A minibinder against a bacterial thioesterase superfamily protein

A histidine stood out at the binding site of this bacterial thioesterase superfamily protein, a polar ring midway along a largely hydrophobic stretch of strand. All structures and binding effects described here were computed, not measured.

The target sequence was: MRSIPKLNLNEFPYITHDKLRYGDTDKQGHVNNAVFTTFYETGRVEIVYEPKHHILNENCSFVIAHIEMNFIAEIHWPGKLEIGTGITKIGNSSVTFLQSLYQDGKLVSTSESVLVQVNNDTKKSEALSEDSKNRLEKYMMNR

The 90-residue starting binder was: SDDILAKLSKLSFSFTFIMGELISQISEGSLEEMKEQLAAKAEEFFDKNPDYKAMFAPEASYEAMASYYLDLGEEKGLSLEETAEFAKNM

This is the structural model for those sequences.
């Protein structure tokens, strides 16, 4: 897991972007490392929370069970980040994501994470529907 | 605690290392007892370290994190100490 692969943006099945905010920067104009998770979140939520995708079971949420990040290069305001997102494993109630961030074509960060679907009332994991698993397959990384 | 943060300065950011260090701080018991201890340790650690807590988005679940790592150790037939060591070196 420490050895997250370094890929080109075009190798990801899902590509999006997010705009840097001035408030995300420190005194030297660098983006705080904690903000990287917000950019990665954009990539994931556009897959699993987008209503038109119909991934989430009724009365469920996705929670993070595991996350690893490598900070490769600094990110600078102003500008945007390109976000590559793909899935490496679809479990019974979990989805494993492989993601990377790019600024101006330069790889700046890599990440691997595991999201688990949980029922909002019971707080226990809940299986992904077969339809959801099928819909998620289009986001699988090439193996 | 501060020991965990000092060790992280030598590595890329990795929650596997944090969780492995936290696993080293719980006592053996039933799987459910160990999950409760680990979730509590994780909550304490991240409450005291808001920059690292902020890296969870949108909603971290310390119960899910504890289950992920301890179930992994069970699946591999590892003792608690071996599970901690495995997580630190993932």
């Amino acid at each position: 897991m420490r050895s997250i692969p370094k890929l080109n943006l075009n190798e990801f099945p899902y590509i999006t972007h997010d705009k840097l905010r001035y408030g995300d920067t420190d005194k030297q104009g660098h983006v705080n490392n904690a903000v990287f998770t917000t950019f990665y979140e954009t990539g994931r939520v556009e897959i699993v929370y987008e209503p038109k995708h119909h991934i989430l079971n009724e009365n469920c949420s996705f929670v993070i069970a595991h996350i690893e990040m490598n900070f490769i290069a600094e990110i600078h305001w102003p500008g945007k980040l390109e976000i590559g997102t793909g899935i490496t494993k679809i479990g019974n109630s979990s989805v494993t994501f492989l993601q990377s961030l790019y600024q101006d074509g330069k790889l700046v960060s890599t990440s691997e994470s595991v999201l688990v679907q949980v029922n909002n009332d019971t707080k226990k994991s809940e299986a992904l529907s077969e339809d959801s698993k099928n819909r998620l397959e289009k986001y699988m990384m090439n193996r | 605690s501060d020991d965990i943060l000092a060790k992280l300065s030598k590595l890329s950011f990795s929650f596997t290392f944090i969780m492995g260090e936290l696993i080293s701080q719980i006592s053996e018991g039933s799987l459910e007892e160990m999950k409760e201890q680990l979730a509590a340790k994780a909550e304490e650690f991240f409450d005291k370290n808001p920059d690292y807590k902020a890296m969870f988005a949108p909603e971290a679940s310390y119960e899910a994190m504890a289950s992920y790592y301890l179930d992994l150790g069970e699946e591999k037939g590892l003792s608690l100490e071996e599970t901690a060591e495995f997580a630190k070196n993932m």

That histidine, target His66, accepted or donated a hydrogen bond with binder Tyr69 and lay against binder Thr16 and Tyr68. On either side of it, the main chain of binder Phe13, Phe15 and Glu59 paired with that of target Met69, Ile67 and Ile64, respectively. Binder Ala64, Met65 and Tyr68, on the fifth helix, gathered around target Ala65, while binder Met55 reached target Asn33, Ala34 and Phe71.

The first mutant, A57Y/Y68S, greatly reduced predicted binding. Binder Ala57, in a loop, had only grazed target Thr37 and Glu41, whereas binder Tyr68 had covered target Ala65, His66 and Val114. The mutant could not be placed reliably on the target, so the cause could have been the lost ring, the added bulk in the loop, or both.

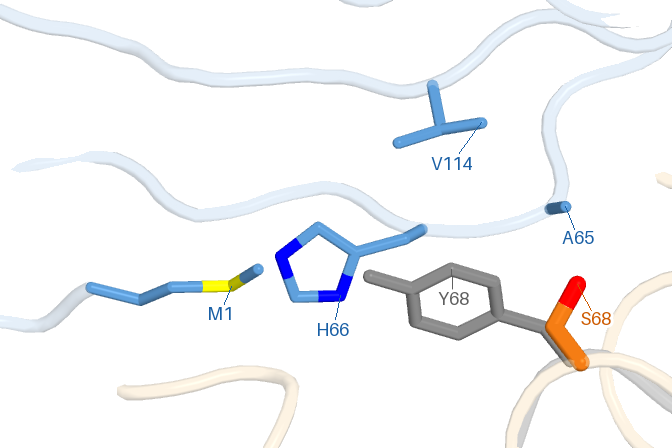
Y68S laid onto the earlier pose near target Ala65, His66 and Val114, with the old side chain gray, the new one orange and target residues blue. The close-ups each come from a single predicted structure, whose polar contacts are dashed; the text follows the consensus of the predictions, so the two can differ.

With F13Y/F15E, predicted affinity also decreased sharply. Binder Phe13, on a strand, had rested on target Phe71, and binder Phe15, at the start of the second helix, on target Ile67. Both replacements made these contacts more polar, but no dependable model of the complex emerged to show which mattered.

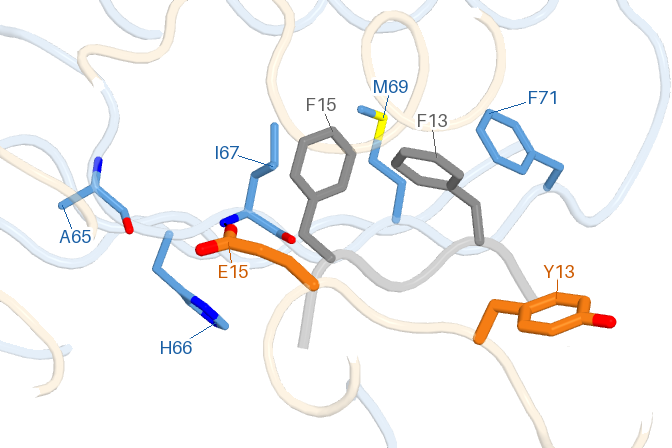
F13Y/F15E beside target His66, Ile67, Met69 and Phe71.

F13Y alone left predicted binding essentially unchanged. The tyrosine kept the main-chain bond to target Met69 and the contact with target Phe71. Since the hydroxyl was tolerated, the preceding loss probably came from F15E, by itself or in combination, in that background.

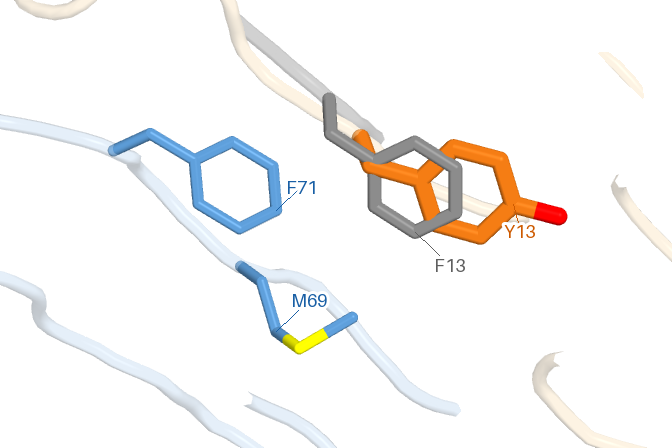
F13Y with target Met69 and Phe71.

Predicted affinity decreased with F15H/M55E, and the binding mode became uncertain. Binder Phe15 had touched target Ile67, and binder Met55, on the fourth helix, had nestled against target Asn33, Ala34 and Phe71. Burying a carboxylate in the methionine's place could be costly, although the histidine may have contributed too.

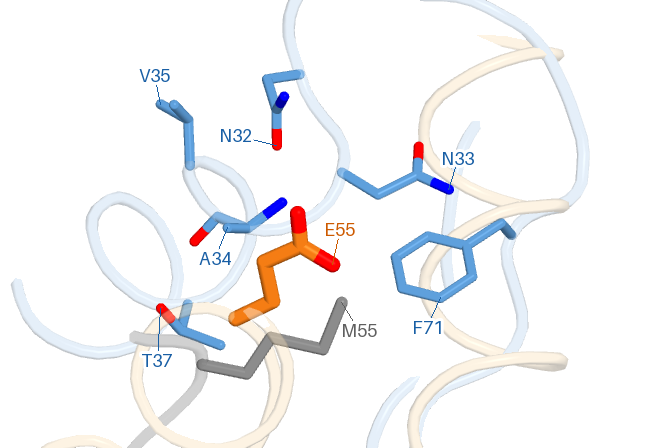
M55E laid onto the earlier pose, among target Asn33, Ala34, Thr37 and Phe71.

Y68R caused a large decrease in predicted affinity and left no trustworthy pose. Here the change at binder position 68 stood alone. I inferred that the patch formed by target Ala65, His66 and Val114 suited a broad, uncharged ring, which neither arginine nor the earlier serine could supply.

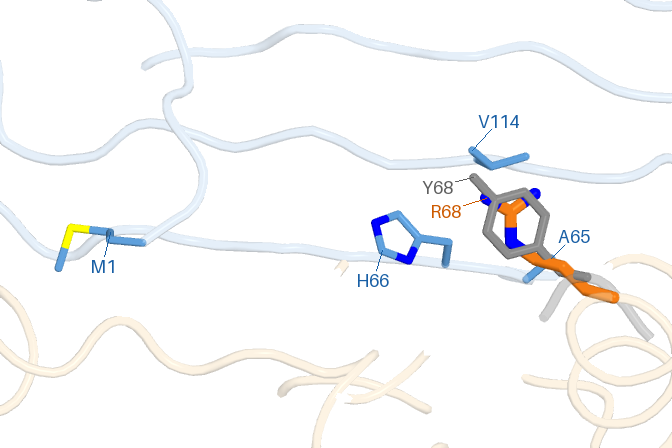
Y68R next to target Ala65, His66 and Val114.

F15W made no appreciable difference to predicted binding. The indole spread beyond target Ile67 onto Ile64, Ala65 and His66, and the main-chain bond to Ile67 survived. The contacts did not explain why this wider coverage brought no benefit.

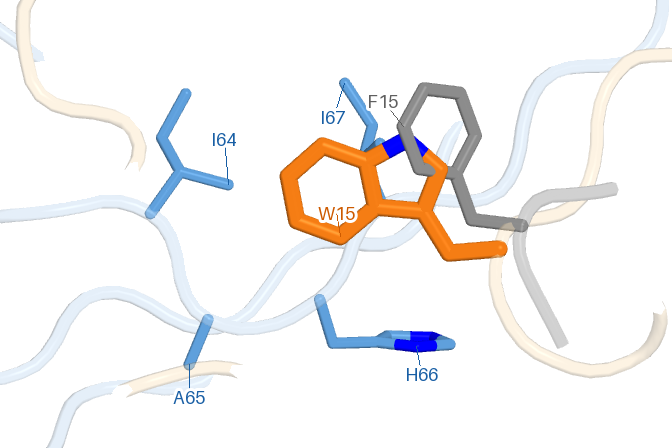
F15W alongside target Ile64, Ala65, His66 and Ile67.

Predicted affinity stayed level with L11F. Binder Leu11, in a loop, had made no lasting contact, whereas the phenylalanine formed a main-chain hydrogen bond with target Phe71. Such a bond does not require an aromatic side chain, and the ring itself found no steady partner.

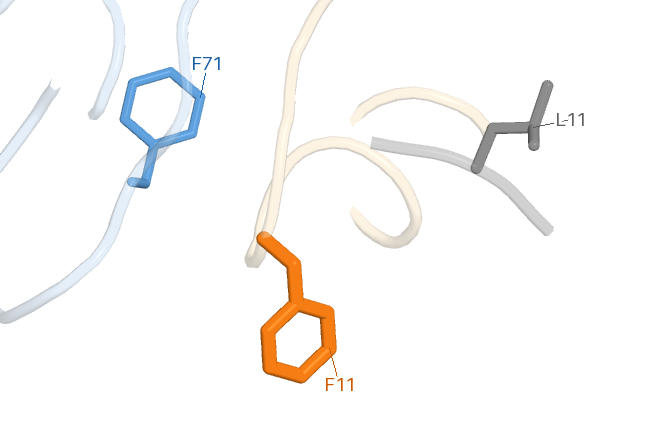
L11F near target Phe71, with the old binder laid onto the new pose.

For A64I/K88F, predicted binding was again unchanged. Binder Ala64 had touched only target Ala65, and the isoleucine also reached target Val63, Val116 and Val118. Meanwhile binder position 88, on the sixth helix, lost its backbone hydrogen bond to target Arg2. A gain and a loss may have cancelled, or neither may have mattered much.

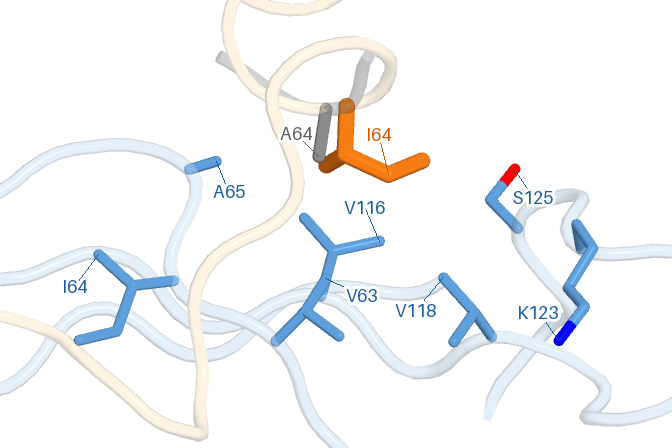
A64I among target Val63, Ala65, Val116 and Val118.

E59K left predicted affinity about where it was. The binder's loop glutamate had paired through its main chain with target Ile64; the lysine instead formed a salt bridge with target Glu41, and the pose shifted. One interaction seemed to have been traded for another, and the starting sequence remained the working design.

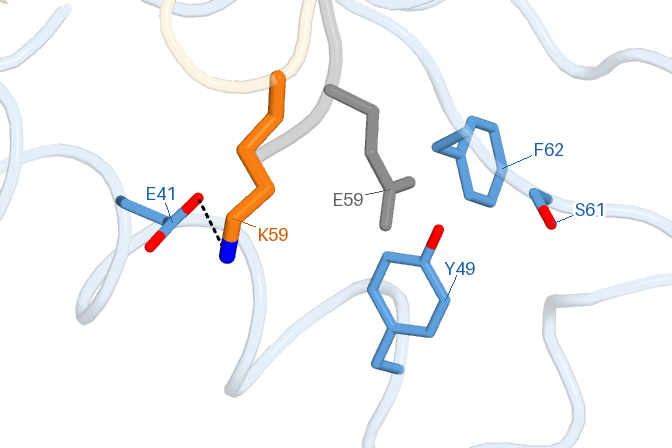
E59K with target Glu41, Tyr49 and Phe62.

A57G improved predicted binding and became the working design. The alanine had brushed target Thr37 and Glu41, and the glycine made no persistent contact at all. The gains lay elsewhere: binder Ser61 acquired a main-chain bond with target Ile64, and binder Phe13 settled against target Ile67. Removing the methyl group probably freed the loop to fit the target strand more closely.

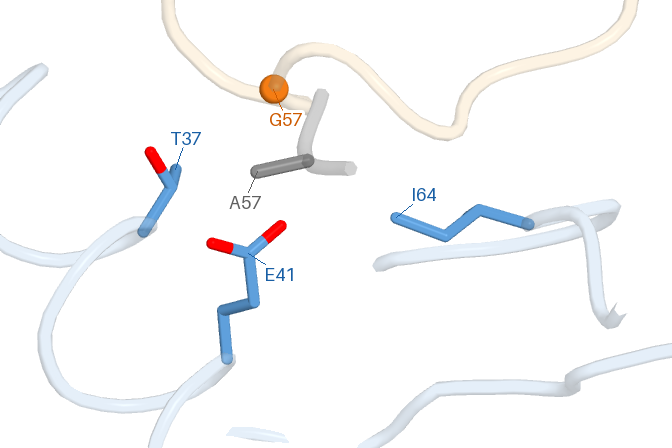
A57G near target Thr37, Glu41 and Ile64.

On that background, L11N/M55N reduced predicted binding. Binder position 11 by now had a main-chain bond to target Phe71, which asparagine preserved. Binder Asn55 hydrogen-bonded to target Ala34 and Thr37 and touched target Met69, but gave up the methionine's packing against target Asn33, Ala34 and Phe71. That exchange looked the likelier cause, though it was not tested alone.

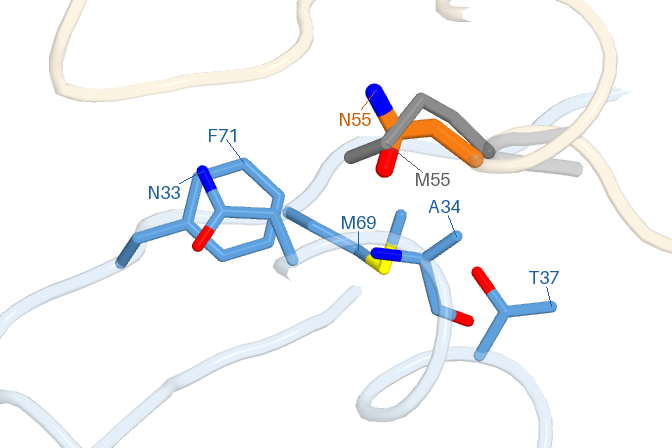
M55N among target Asn33, Ala34, Thr37, Met69 and Phe71.

Predicted affinity increased with F56L/P58N, and both replacements were carried forward. Binder Phe56, on the fourth helix, had leaned on target Ile67, while the leucine only skimmed target Thr37, Ile64 and Ile67. Binder Asn58 lost the proline's faint contact with target Glu41, and binder Met55 regained a backbone hydrogen bond to target Thr37. A smaller side chain or a less constrained loop may have eased the fit.

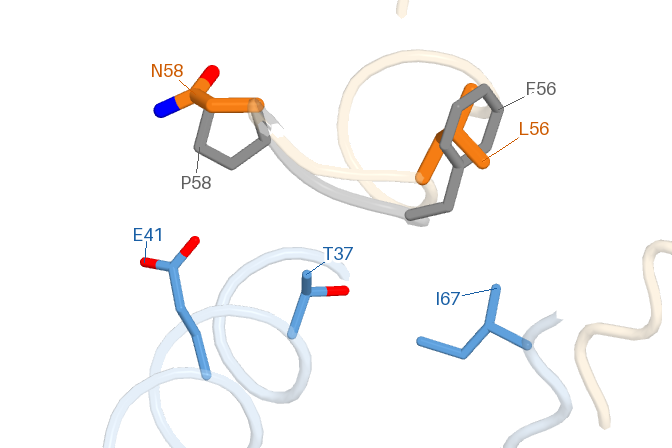
F56L/P58N beside target Thr37, Glu41 and Ile67.

G57L decreased predicted affinity, even though the leucine pressed against target Thr37, Thr38 and Glu41 where glycine had scarcely reached Thr37. A hydrophobic group may have been a poor match for that polar surface, or the loop may have needed glycine's flexibility. Either reading agreed with glycine's advantage over alanine and with the earlier mutant carrying tyrosine here.

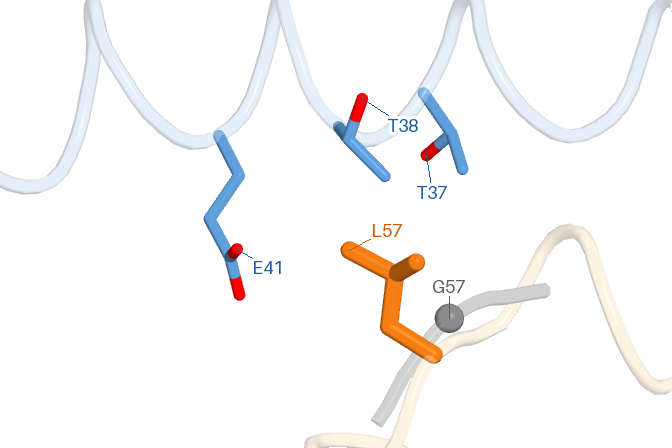
G57L with target Thr37, Thr38 and Glu41.

F13T/F15I left predicted binding much the same. Binder Thr13 touched target Met1 instead of Met69 and Phe71, binder Ile15 kept only a glancing contact with target Ile67, and binder Ser12 came away from target Asn70. The contacts did not account for so small an effect, but evidently neither ring was indispensable in this background.

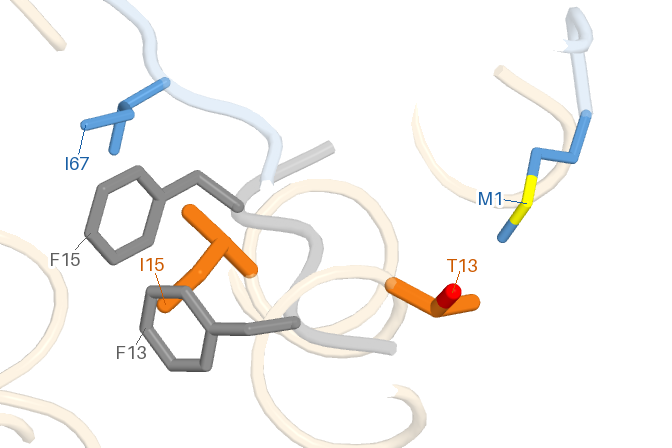
F13T/F15I near target Met1 and Ile67, with the old binder laid onto the new pose.

With E59R/Y69F, predicted binding was severely reduced. Binder Arg59 lost the glutamate's main-chain bond and packing with target Ile64, and binder Ser61 let go of target Val63 and Ile64. Binder Phe69, lacking the hydroxyl, could no longer hydrogen-bond to target His66. Either loss could have dominated, and removing the acid beside target Glu41 did not make up for them.

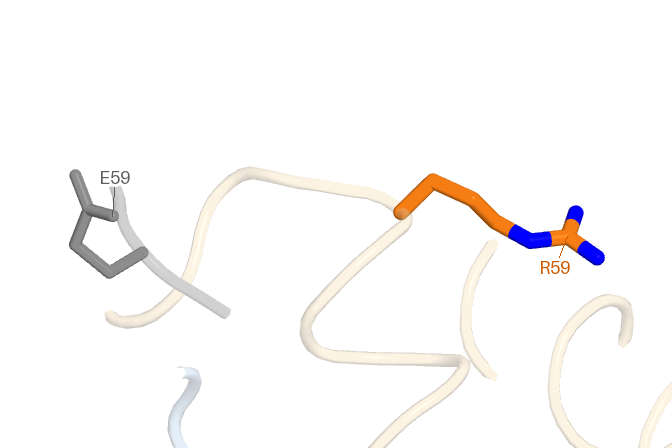
E59R with the old binder laid onto the new pose and no target residue close enough to draw.

L11N/F15E increased predicted affinity and became the working design. Binder Asn11 kept the main-chain bond to target Phe71. Where binder Phe15 had simply rested on target Ile67, the glutamate lay against target His66 and hydrogen-bonded both to it and to the Ile67 backbone. These bonds offered a plausible explanation, although the asparagine may have helped. F15E had been part of a large loss in the starting sequence, so its effect apparently depended on context, perhaps on the remodelling of binder positions 56 to 58.

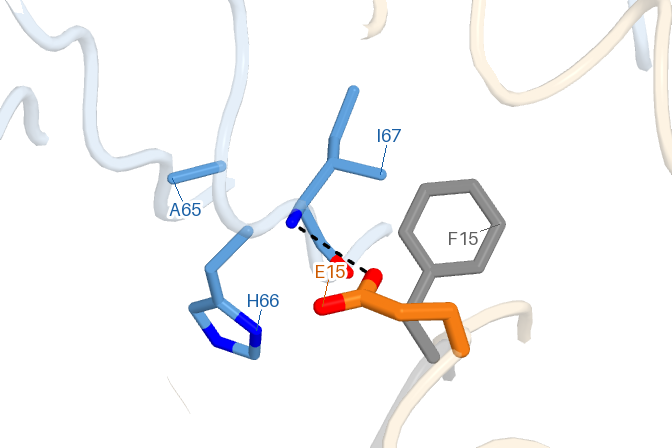
F15E beside target Ala65, His66 and Ile67.

Predicted binding improved with T16S/F17L, and the pair was kept. On the second helix, binder Thr16 had hardly touched target His66, whereas the serine hydrogen-bonded to target Glu68 through both backbone and side chain, as suits a small donor facing a carboxylate. Binder Glu15 lost its bond to the target Ile67 backbone. Binder position 17 made no stable target contact before or after, though an effect within the binder remained possible.

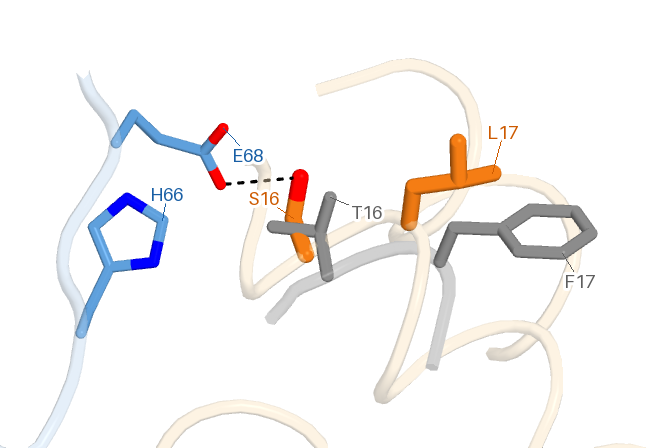
T16S/F17L with target His66 and Glu68.

M65I produced no clear change in predicted affinity and was not retained. Isoleucine sat against target Ala65 just as methionine had, suggesting that either hydrophobic side chain served at this helix position. Contacts shifted around binder Glu15, Ser16 and Met55 without net benefit.

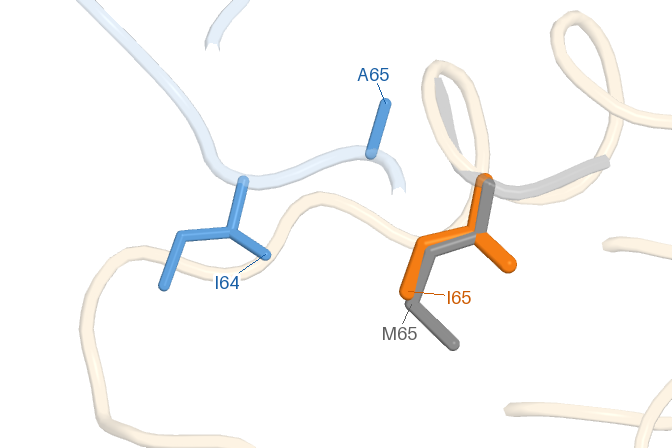
M65I next to target Ile64 and Ala65.

The best design overall therefore carried L11N/F15E/T16S/F17L/F56L/A57G/P58N. Its predicted binding was greatly improved over the start, and its interface was modelled with confidence.

Its sequence was: SDDILAKLSKNSFSESLIMGELISQISEGSLEEMKEQLAAKAEEFFDKNPDYKAMLGNEASYEAMASYYLDLGEEKGLSLEETAEFAKNM

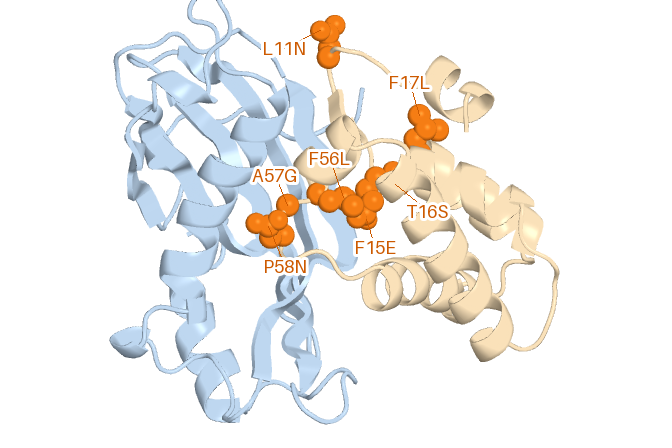
The whole final complex, with the target pale blue, the binder pale orange and side chains that differ from the start as orange spheres.

Taken together, the predictions favored a binder that followed the target strand with main-chain hydrogen bonds, from binder Glu59 and Ser61 to target Ile64, and from binder Glu15, Phe13 and Asn11 to target Ile67, Met69 and Phe71. The clearest side-chain preference was for binder Tyr68 over target Ala65, His66 and Val114. Paired replacements also suggested keeping the hydrophobic binder Met55 against target Ala34 and Phe71, and the hydroxyl of binder Tyr69 at target His66. Binder positions 13, 64 and 65 were more permissive.

Around these contacts, the predictions favored glycine at binder position 57, with Leu56 and Asn58 beside it. In that setting they favored designs with polar partners for target His66 and Glu68, supplied by binder Glu15 and Ser16. They argued against bulk at binder position 57, against losing the ring at 68 and, less firmly, against a polar residue at 55. Neither a positive charge at binder position 59 nor wider hydrophobic coverage brought a predicted gain in the mutants tried.